# Reading the interface between a minibinder and a nucleotidyltransferase

The target is a bacterial polymerase beta nucleotidyltransferase domain-containing protein. Its site spans a highly charged helix, neighbouring strands, and a loop leading into a second helical stretch.

Target sequence: MQNINLLPFSDDVVKKLDNLVSVIRSSVTDCCKIVLFGSYARAEYKASSDFDILVLTETVVPREIRGELYSFFEENNSDLVFYTTEAFNDSQALLVRRIKKEGVLLWKG

Starting minibinder, 91 residues: NIQEVKNQIKETKQLIEMVKPEEEDFIKQLISQTKEAKEKTKAGEYSEEEKKYAAQKIKDTKRQIIALKKELKRYIKDLEELQEELAELEQ

Predicted structure:
Amino acid sequence: MQNINLLPFSDDVVKKLDNLVSVIRSSVTDCCKIVLFGSYARAEYKASSDFDILVLTETVVPREIRGELYSFFEENNSDLVFYTTEAFNDSQALLVRRIKKEGVLLWKG
Amino acid sequence: NIQEVKNQIKETKQLIEMVKPEEEDFIKQLISQTKEAKEKTKAGEYSEEEKKYAAQKIKDTKRQIIALKKELKRYIKDLEELQEELAELEQ
Repeated sequence: MQNINLLPFSDDVVKKLDNLVSVIRSSVTDCCKIVLFGSYARAEYKASSDFDILVLTETVVPREIRGELYSFFEENNSDLVFYTTEAFNDSQALLVRRIKKEGVLLWKG
Repeated sequence: NIQEVKNQIKETKQLIEMVKPEEEDFIKQLISQTKEAKEKTKAGEYSEEEKKYAAQKIKDTKRQIIALKKELKRYIKDLEELQEELAELEQ
């Protein structure tokens, strides 16, 4: 998984991603990692592309917190996926395989 | 291989079954919020501040539903691709 500092994103994209990371961290106290995936992580994005963000936590994020984050991220052209670290590490789902292959680490605890 | 694809299908179905009830719960929440806002408006029980707050809560709930629908759409697409792959492998 690559570090975001190694990617050639514009300052505007980096600022937007930093803002999203800050909001997640302020809302999710046991956050372990925040990972960018999808078109931005693959460098295949357009101006209309959404950010795809994975939040890895130690315990399941409560529904109310997830709902608030979903609302914020929809306003900011961003999609969220939540996994516990254990569930993510053990999963064989296509989505998880894609993230493990292409994911870019935005933050870790 | 066939077993790997079968395992991926099983897990993808589990993800869909985890998200569906959450979407349904937010839809119920939206119906309740909308009904309450309509009733209080009719009764004249809202200040301007309360109206703005209620509208924001409804907007937030709608956006939560949209996000969950996007997640479901992604998993359903993955499931369809895996099912096609399995069918080809079992020929």

The binder meets this site with two helices. Every structure and binding outcome here is computed, and none is measured. Each candidate is compared with the current lead, initially the starting design.

## Candidate 1: N7D/D25L

On binder helix 1, N7 grazes target Q92 and D25 forms a salt bridge with target R63. Could N7D/D25L cost the binder some grip?

Prediction: Yes, the modelled grip loosens, and the lead stands. No reliable bound arrangement emerges. Leucine cannot keep the salt bridge, but N7D may share the blame.

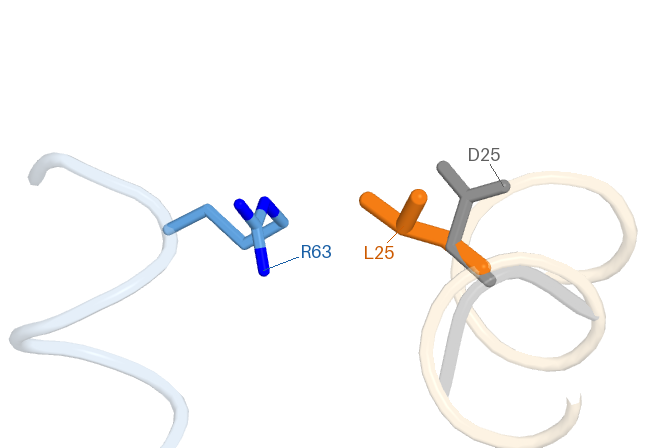
D25L beside target R63, with the old side chain gray, the new one orange and target residues blue. Here and below, any dashes link polar atoms that lie close in one sampled model; the text goes by what most predictions agree on, which may be fewer bonds.

## Candidate 2: E11K/L68Y

Binder E11, on helix 1, hydrogen-bonds to target S91 and the backbone of Q92 and A93. Binder L68, on helix 2, rests against target Y70. How would you characterise the outcome of E11K/L68Y?

Prediction: Impaired binding is expected, so neither mutation is kept. The binder's placement becomes uncertain. Lysine cannot accept hydrogen bonds as glutamate does, and tyrosine may add awkward bulk.

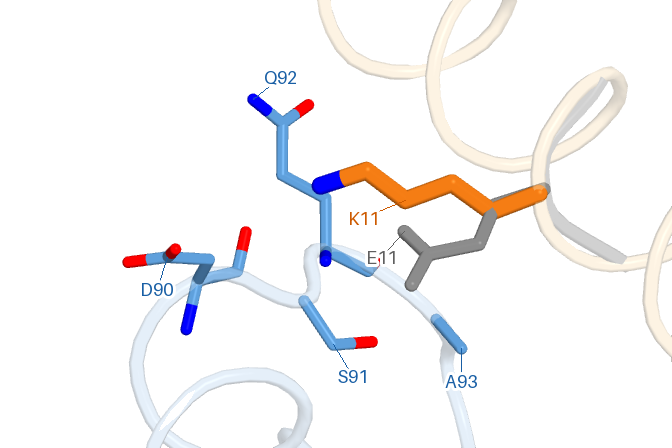
E11K overlaid on the lead's pose, near target D90, S91, Q92 and A93.

## Candidate 3: F26Q/R63V

Binder F26, on helix 1, leans on target R63. The binder's own R63, on helix 2, touches target S71 and E74 and pairs with E75. Might F26Q/R63V make a weaker binder?

Prediction: Yes, a weaker one in the model, and the lead stays. No dependable pose is found. Losing the aromatic contact, the charge pair or both could be responsible.

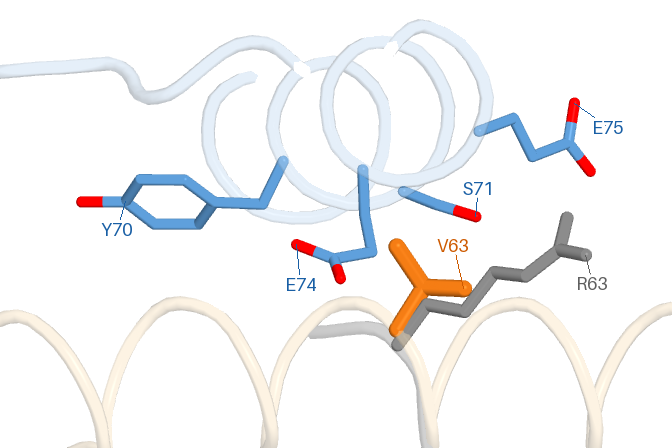
Binder R63V overlaid on the lead's pose, near target Y70, S71, E74 and E75.

## Candidate 4: E11F/F26I/R74S

Binder E11 holds the target's S91 loop, and F26 meets target R63. On helix 2, binder R74 bridges to target D52 and D79 and touches L95. Plainly, does E11F/F26I/R74S help or harm?

Prediction: It harms predicted binding and is dropped. The model cannot place this binder reliably, perhaps because two polar anchors disappear together.

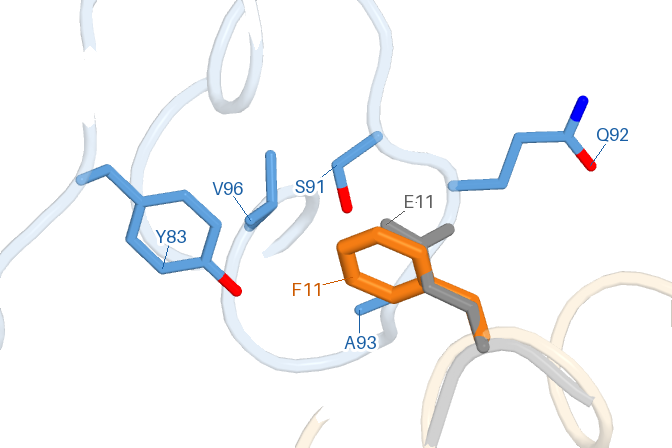
E11F overlaid on the lead's pose, among target Y83, S91, Q92, A93 and V96.

## Candidate 5: E11I/K59I/K70T

Binder E11 bonds to that same loop. On helix 2, binder K59 brushes target E75, while K70 pairs with target E74 and D79. Does E11I/K59I/K70T favour or disfavour complex formation?

Prediction: Formation is computed to be disfavoured, leaving the lead unchanged. The pose is unresolved. Removing these charges probably sacrifices useful polar contacts, though no single loss is isolated.

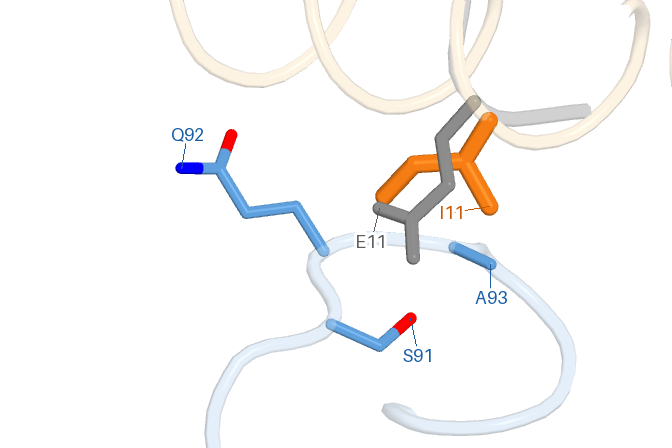
E11I overlaid on the lead's pose, beside target S91, Q92 and A93.

## Candidate 6: E17A/Q56K

Neither binder E17, on helix 1, nor Q56, on helix 2, touches the target consistently. Could E17A/Q56K loosen the grip?

Prediction: No, the predicted grip tightens, and this becomes the current lead. Neither new residue makes a lasting contact, although binder I66 now meets target E74. A more positive binder may suit the nearby target glutamates, but the contacts do not clearly explain the gain.

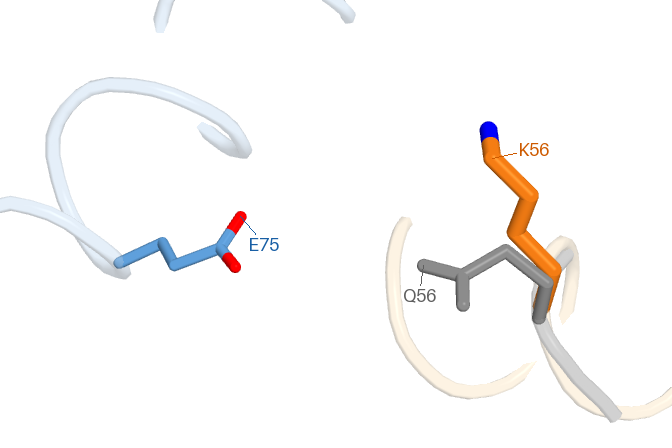
Q56K shown with target E75.

## Candidate 7: R63S/I66K

On helix 2, binder R63 lies against target S71, E74 and E75, and binder I66 touches E74. What happens to binding with R63S/I66K?

Prediction: Modelled binding improves, and both mutations carry forward. Binder S63 fits against target Y70 and S71 and hydrogen-bonds to E74. Binder K66 pairs with target E74, and K59 takes over the bridge to target E75. Binder D60 now meets target G67, close to the like-charged E68, while binder Q64 loses G67. A small polar residue at binder position 63 may let the helix settle better, though neither mutation is tested alone.

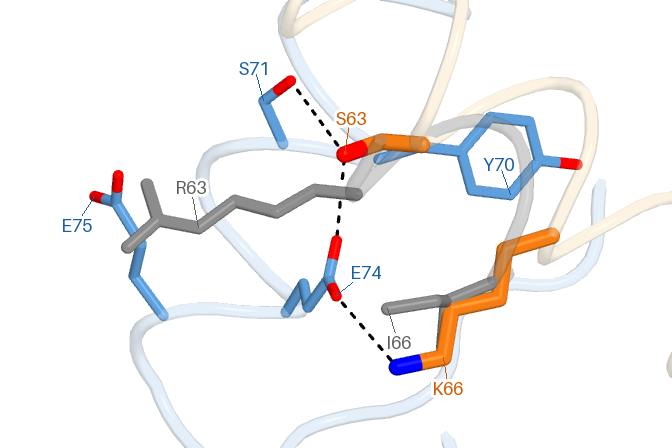
R63S/I66K beside target Y70, S71, E74 and E75.

## Candidate 8: K59V/D78K/L82Q

Binder K59 pairs with target E75, while D78 and L82, further along helix 2, contact target L94. Would K59V/D78K/L82Q weaken the binder?

Prediction: Yes, it is expected to be far weaker and is set aside. No trustworthy pose remains. Possible causes include the lost salt bridge, poorer hydrophobic cover for target L94, and a lysine near target R98.

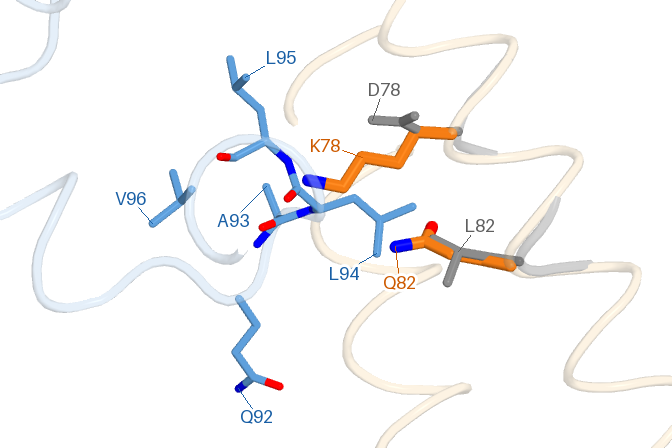
D78K/L82Q overlaid on the lead's pose, along target Q92 through V96.

## Candidate 9: K70L/R74Q

In the current lead, binder K70 pairs with target D79, and R74 lies against target L95. Is K70L/R74Q a help or a harm?

Prediction: It greatly harms computed binding, so the lead holds. The binder has no convincing placement. The target's acidic strand residues probably need a positive partner, and both nearby charges are gone.

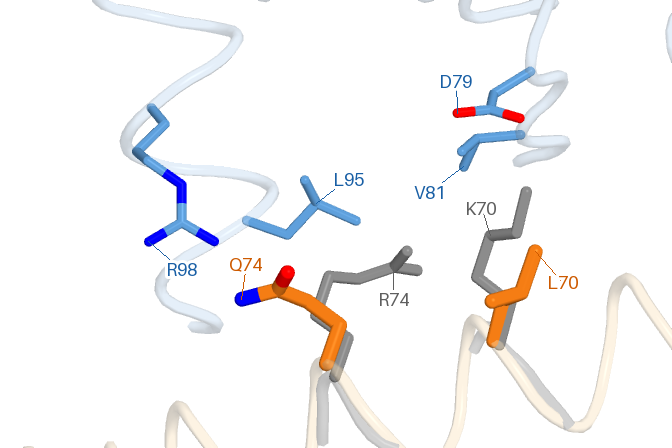
K70L/R74Q near target D79, V81, L95 and R98.

## Candidate 10: Q64Y

Binder Q64, on helix 2, touches target Y70. Is complex formation favoured or disfavoured by Q64Y?

Prediction: Strongly favoured in the model, making this the current lead. Binder Y64 spreads across target R63, R66, G67 and Y70 and hydrogen-bonds to R66. Glycine has no side chain, so the ring plausibly fills a hollow above G67. Salt bridges also rearrange: binder E22 switches from target R66 to R63, which binder D25 releases, while binder K56 and D78 pair with target E68 and R98, respectively.

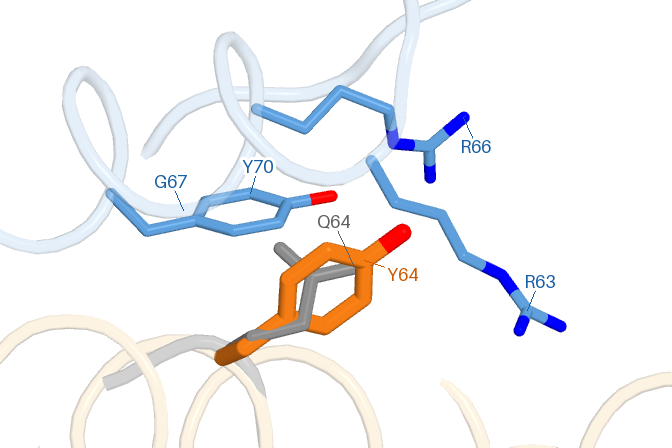
Q64Y among target R63, R66, G67 and Y70.

## Candidate 11: Q33N

Binder Q33, on helix 1, has no regular partner on the target. Could Q33N cost some grip?

Prediction: No, the modelled grip stays about as before, and the lead is retained. Binder N33 also lacks a partner, which probably explains the tolerance, even though binder K57 loses a bridge to target E64.

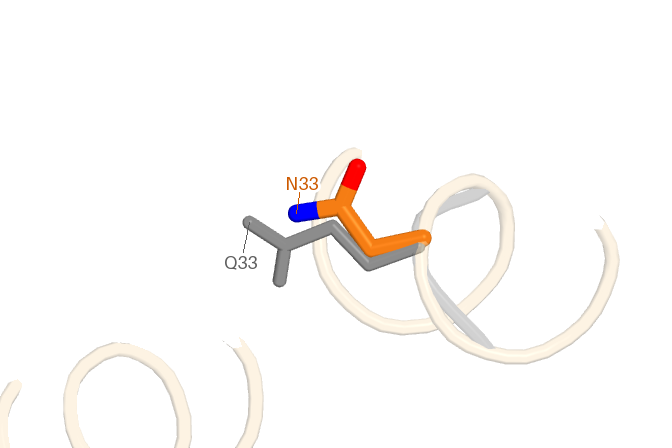
Q33N, with no target residue close enough to draw.

## Candidate 12: K52A/E80K

Binder K52 and E80, on helix 2, make no persistent target contacts. How would you describe binding after K52A/E80K?

Prediction: Essentially unchanged in the model, so neither is adopted. The replacements do not engage the target either, suggesting that these charges sit too far away to matter much.

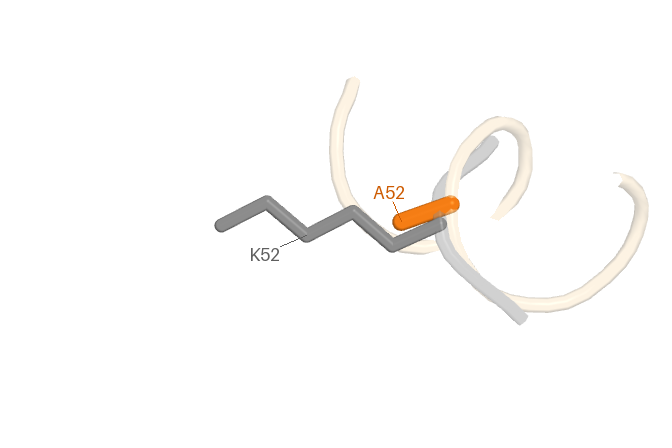
K52A, with no target residue within drawing range.

## Candidate 13: F26M/Q29L/E71L

Binder F26 rests on target R63, while binder Q29 (helix 1) and E71 (helix 2) lack consistent target contacts. Might F26M/Q29L/E71L give a weaker binder?

Prediction: It is computed to be stronger, in fact, and becomes the current lead. Binder M26 keeps the contact with target R63, and L71 just reaches target L95. Binder D25 regains its bridge to target R63, while R74 meets target F37 and pairs with D52. The benefit may be indirect, and no one mutation can claim it.

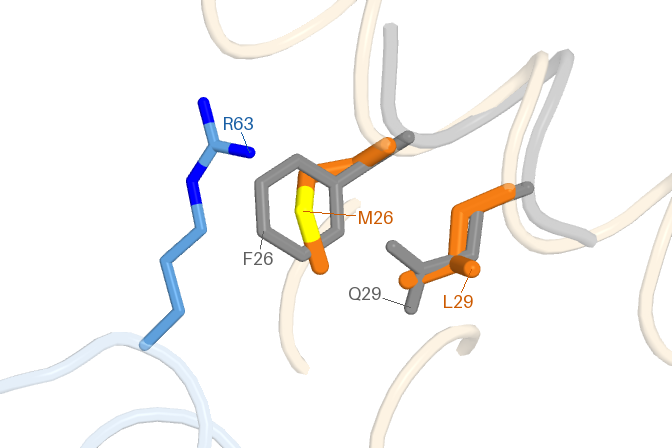
F26M/Q29L shown with target R63.

## Candidate 14: Q8Y/D60F/A67L

On helix 1, binder Q8 hydrogen-bonds to the backbone of target Q92. On helix 2, D60 touches target G67 and E68 and bonds to S71, while binder A67 sits against target Y70. Simply put, does Q8Y/D60F/A67L help or harm?

Prediction: It severely harms expected binding and is discarded. The model settles on no clear pose. Each replacement is larger, so crowding is plausible, as are lost hydrogen bonds.

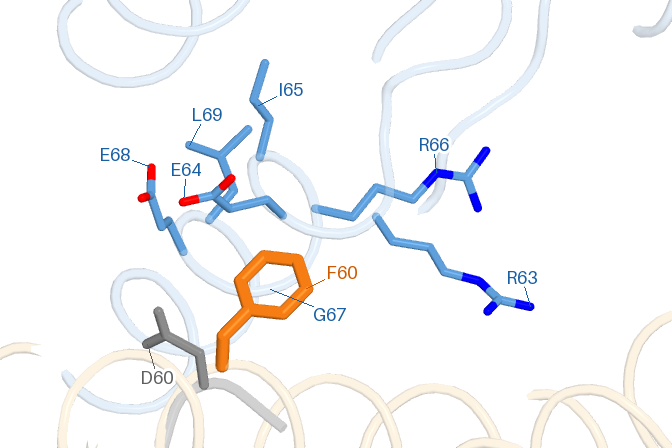
D60F overlaid on the lead's pose, along target R63 through L69.

## Candidate 15: K66E

Binder K66 forms a salt bridge with target E74. Does K66E favour or disfavour the complex?

Prediction: Neither, as predicted formation is about the same, and the lead keeps K66. Binder E66 makes no sustained target contact. Since even charge reversal is tolerated, this bridge appears dispensable.

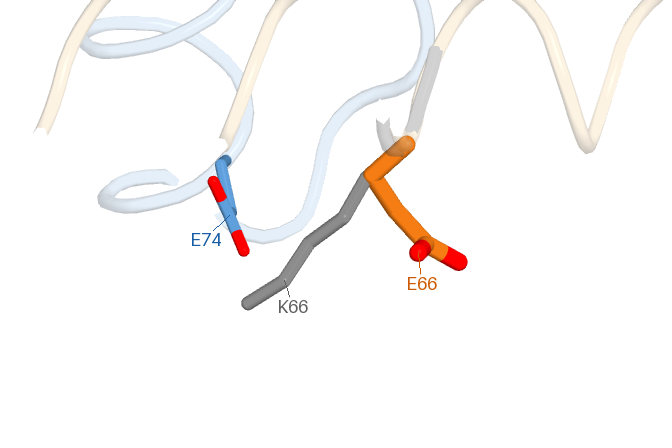
K66E beside target E74.

## Candidate 16: E4A/E11K/E22L

Along helix 1, binder E4 pairs with target R97, E11 holds the target's S91 loop, and E22 pairs with target R63. Could E4A/E11K/E22L reduce the binder's hold?

Prediction: Yes, the computed hold loosens greatly, and the lead stands. The binder adopts a different pose, with K11 pairing with target D50, L22 against target V81 and Y83, and A4 unengaged. Together, the glutamates probably help set the original orientation.

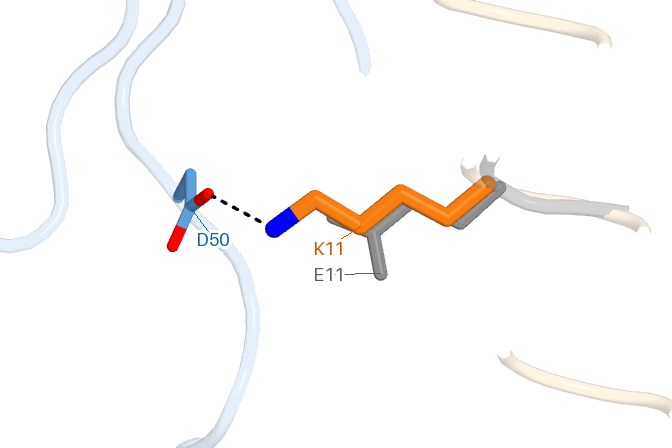
E11K beside target D50, with the earlier binder overlaid on the new pose.

## Candidate 17: E22R/D60V

Binder E22 pairs with target R63, and D60 hydrogen-bonds to target S71 beside G67 and E68. What binding outcome follows from E22R/D60V?

Prediction: Greatly impaired binding is expected, and the pair is rejected. No credible placement emerges. The new arginine may repel target R63, while valine cannot keep the hydrogen bond.

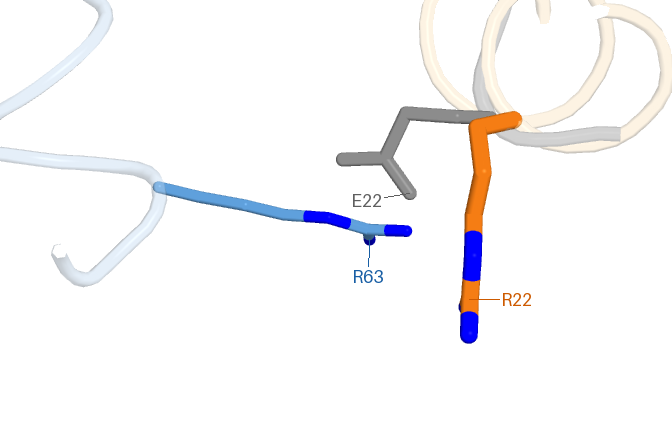
E22R overlaid on the lead's pose, beside target R63.

## The final design and what this target wants

Candidate 13 is the overall best, carrying E17A/F26M/Q29L/Q56K/R63S/Q64Y/I66K/E71L. Its interface is confidently modelled, and its predicted binding is far better than that of the start.

Final sequence: NIQEVKNQIKETKQLIAMVKPEEEDMIKLLISQTKEAKEKTKAGEYSEEEKKYAAKKIKDTKSYIKALKKLLKRYIKDLEELQEELAELEQ

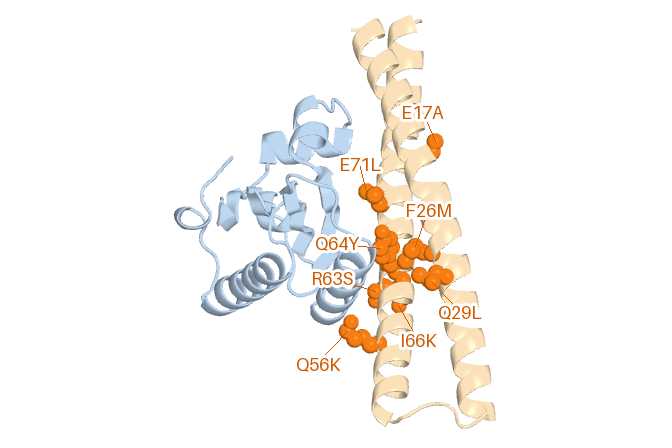
The final complex, with the target pale blue, the binder pale orange and side chains that differ from the start as orange spheres.

The predictions favour an aromatic centre. Tyrosine at binder position 64, over target G67 and beside Y70, is the only gain traced to a single mutation. Small binder neighbours, S63 and A67, also fit against target Y70, while binder D60 bonds to target S71.

Around that centre they favour complementary chemistry, though the evidence comes from combined mutations. Helix 1 offers acidic E4 to target R97, acidic E22 and D25 plus hydrophobic M26 to target R63, and hydrogen-bonding Q8 and E11 to the target's S91 loop. Helix 2 offers basic K56 and K59 to target E68 and E75, and basic K70 and R74 to the target's D52 and D79 patch. Further along, binder D78 pairs with target R98, and hydrophobic L82 covers target L94.

The predictions disfavour combinations that strip or reverse these charges, especially at binder positions 11, 22, 70 and 74, or that add bulk at 8, 60 and 67 together. They are largely indifferent to Q33N, K52A/E80K and K66E, the last a reminder that a salt bridge in a model need not be one the binder depends on.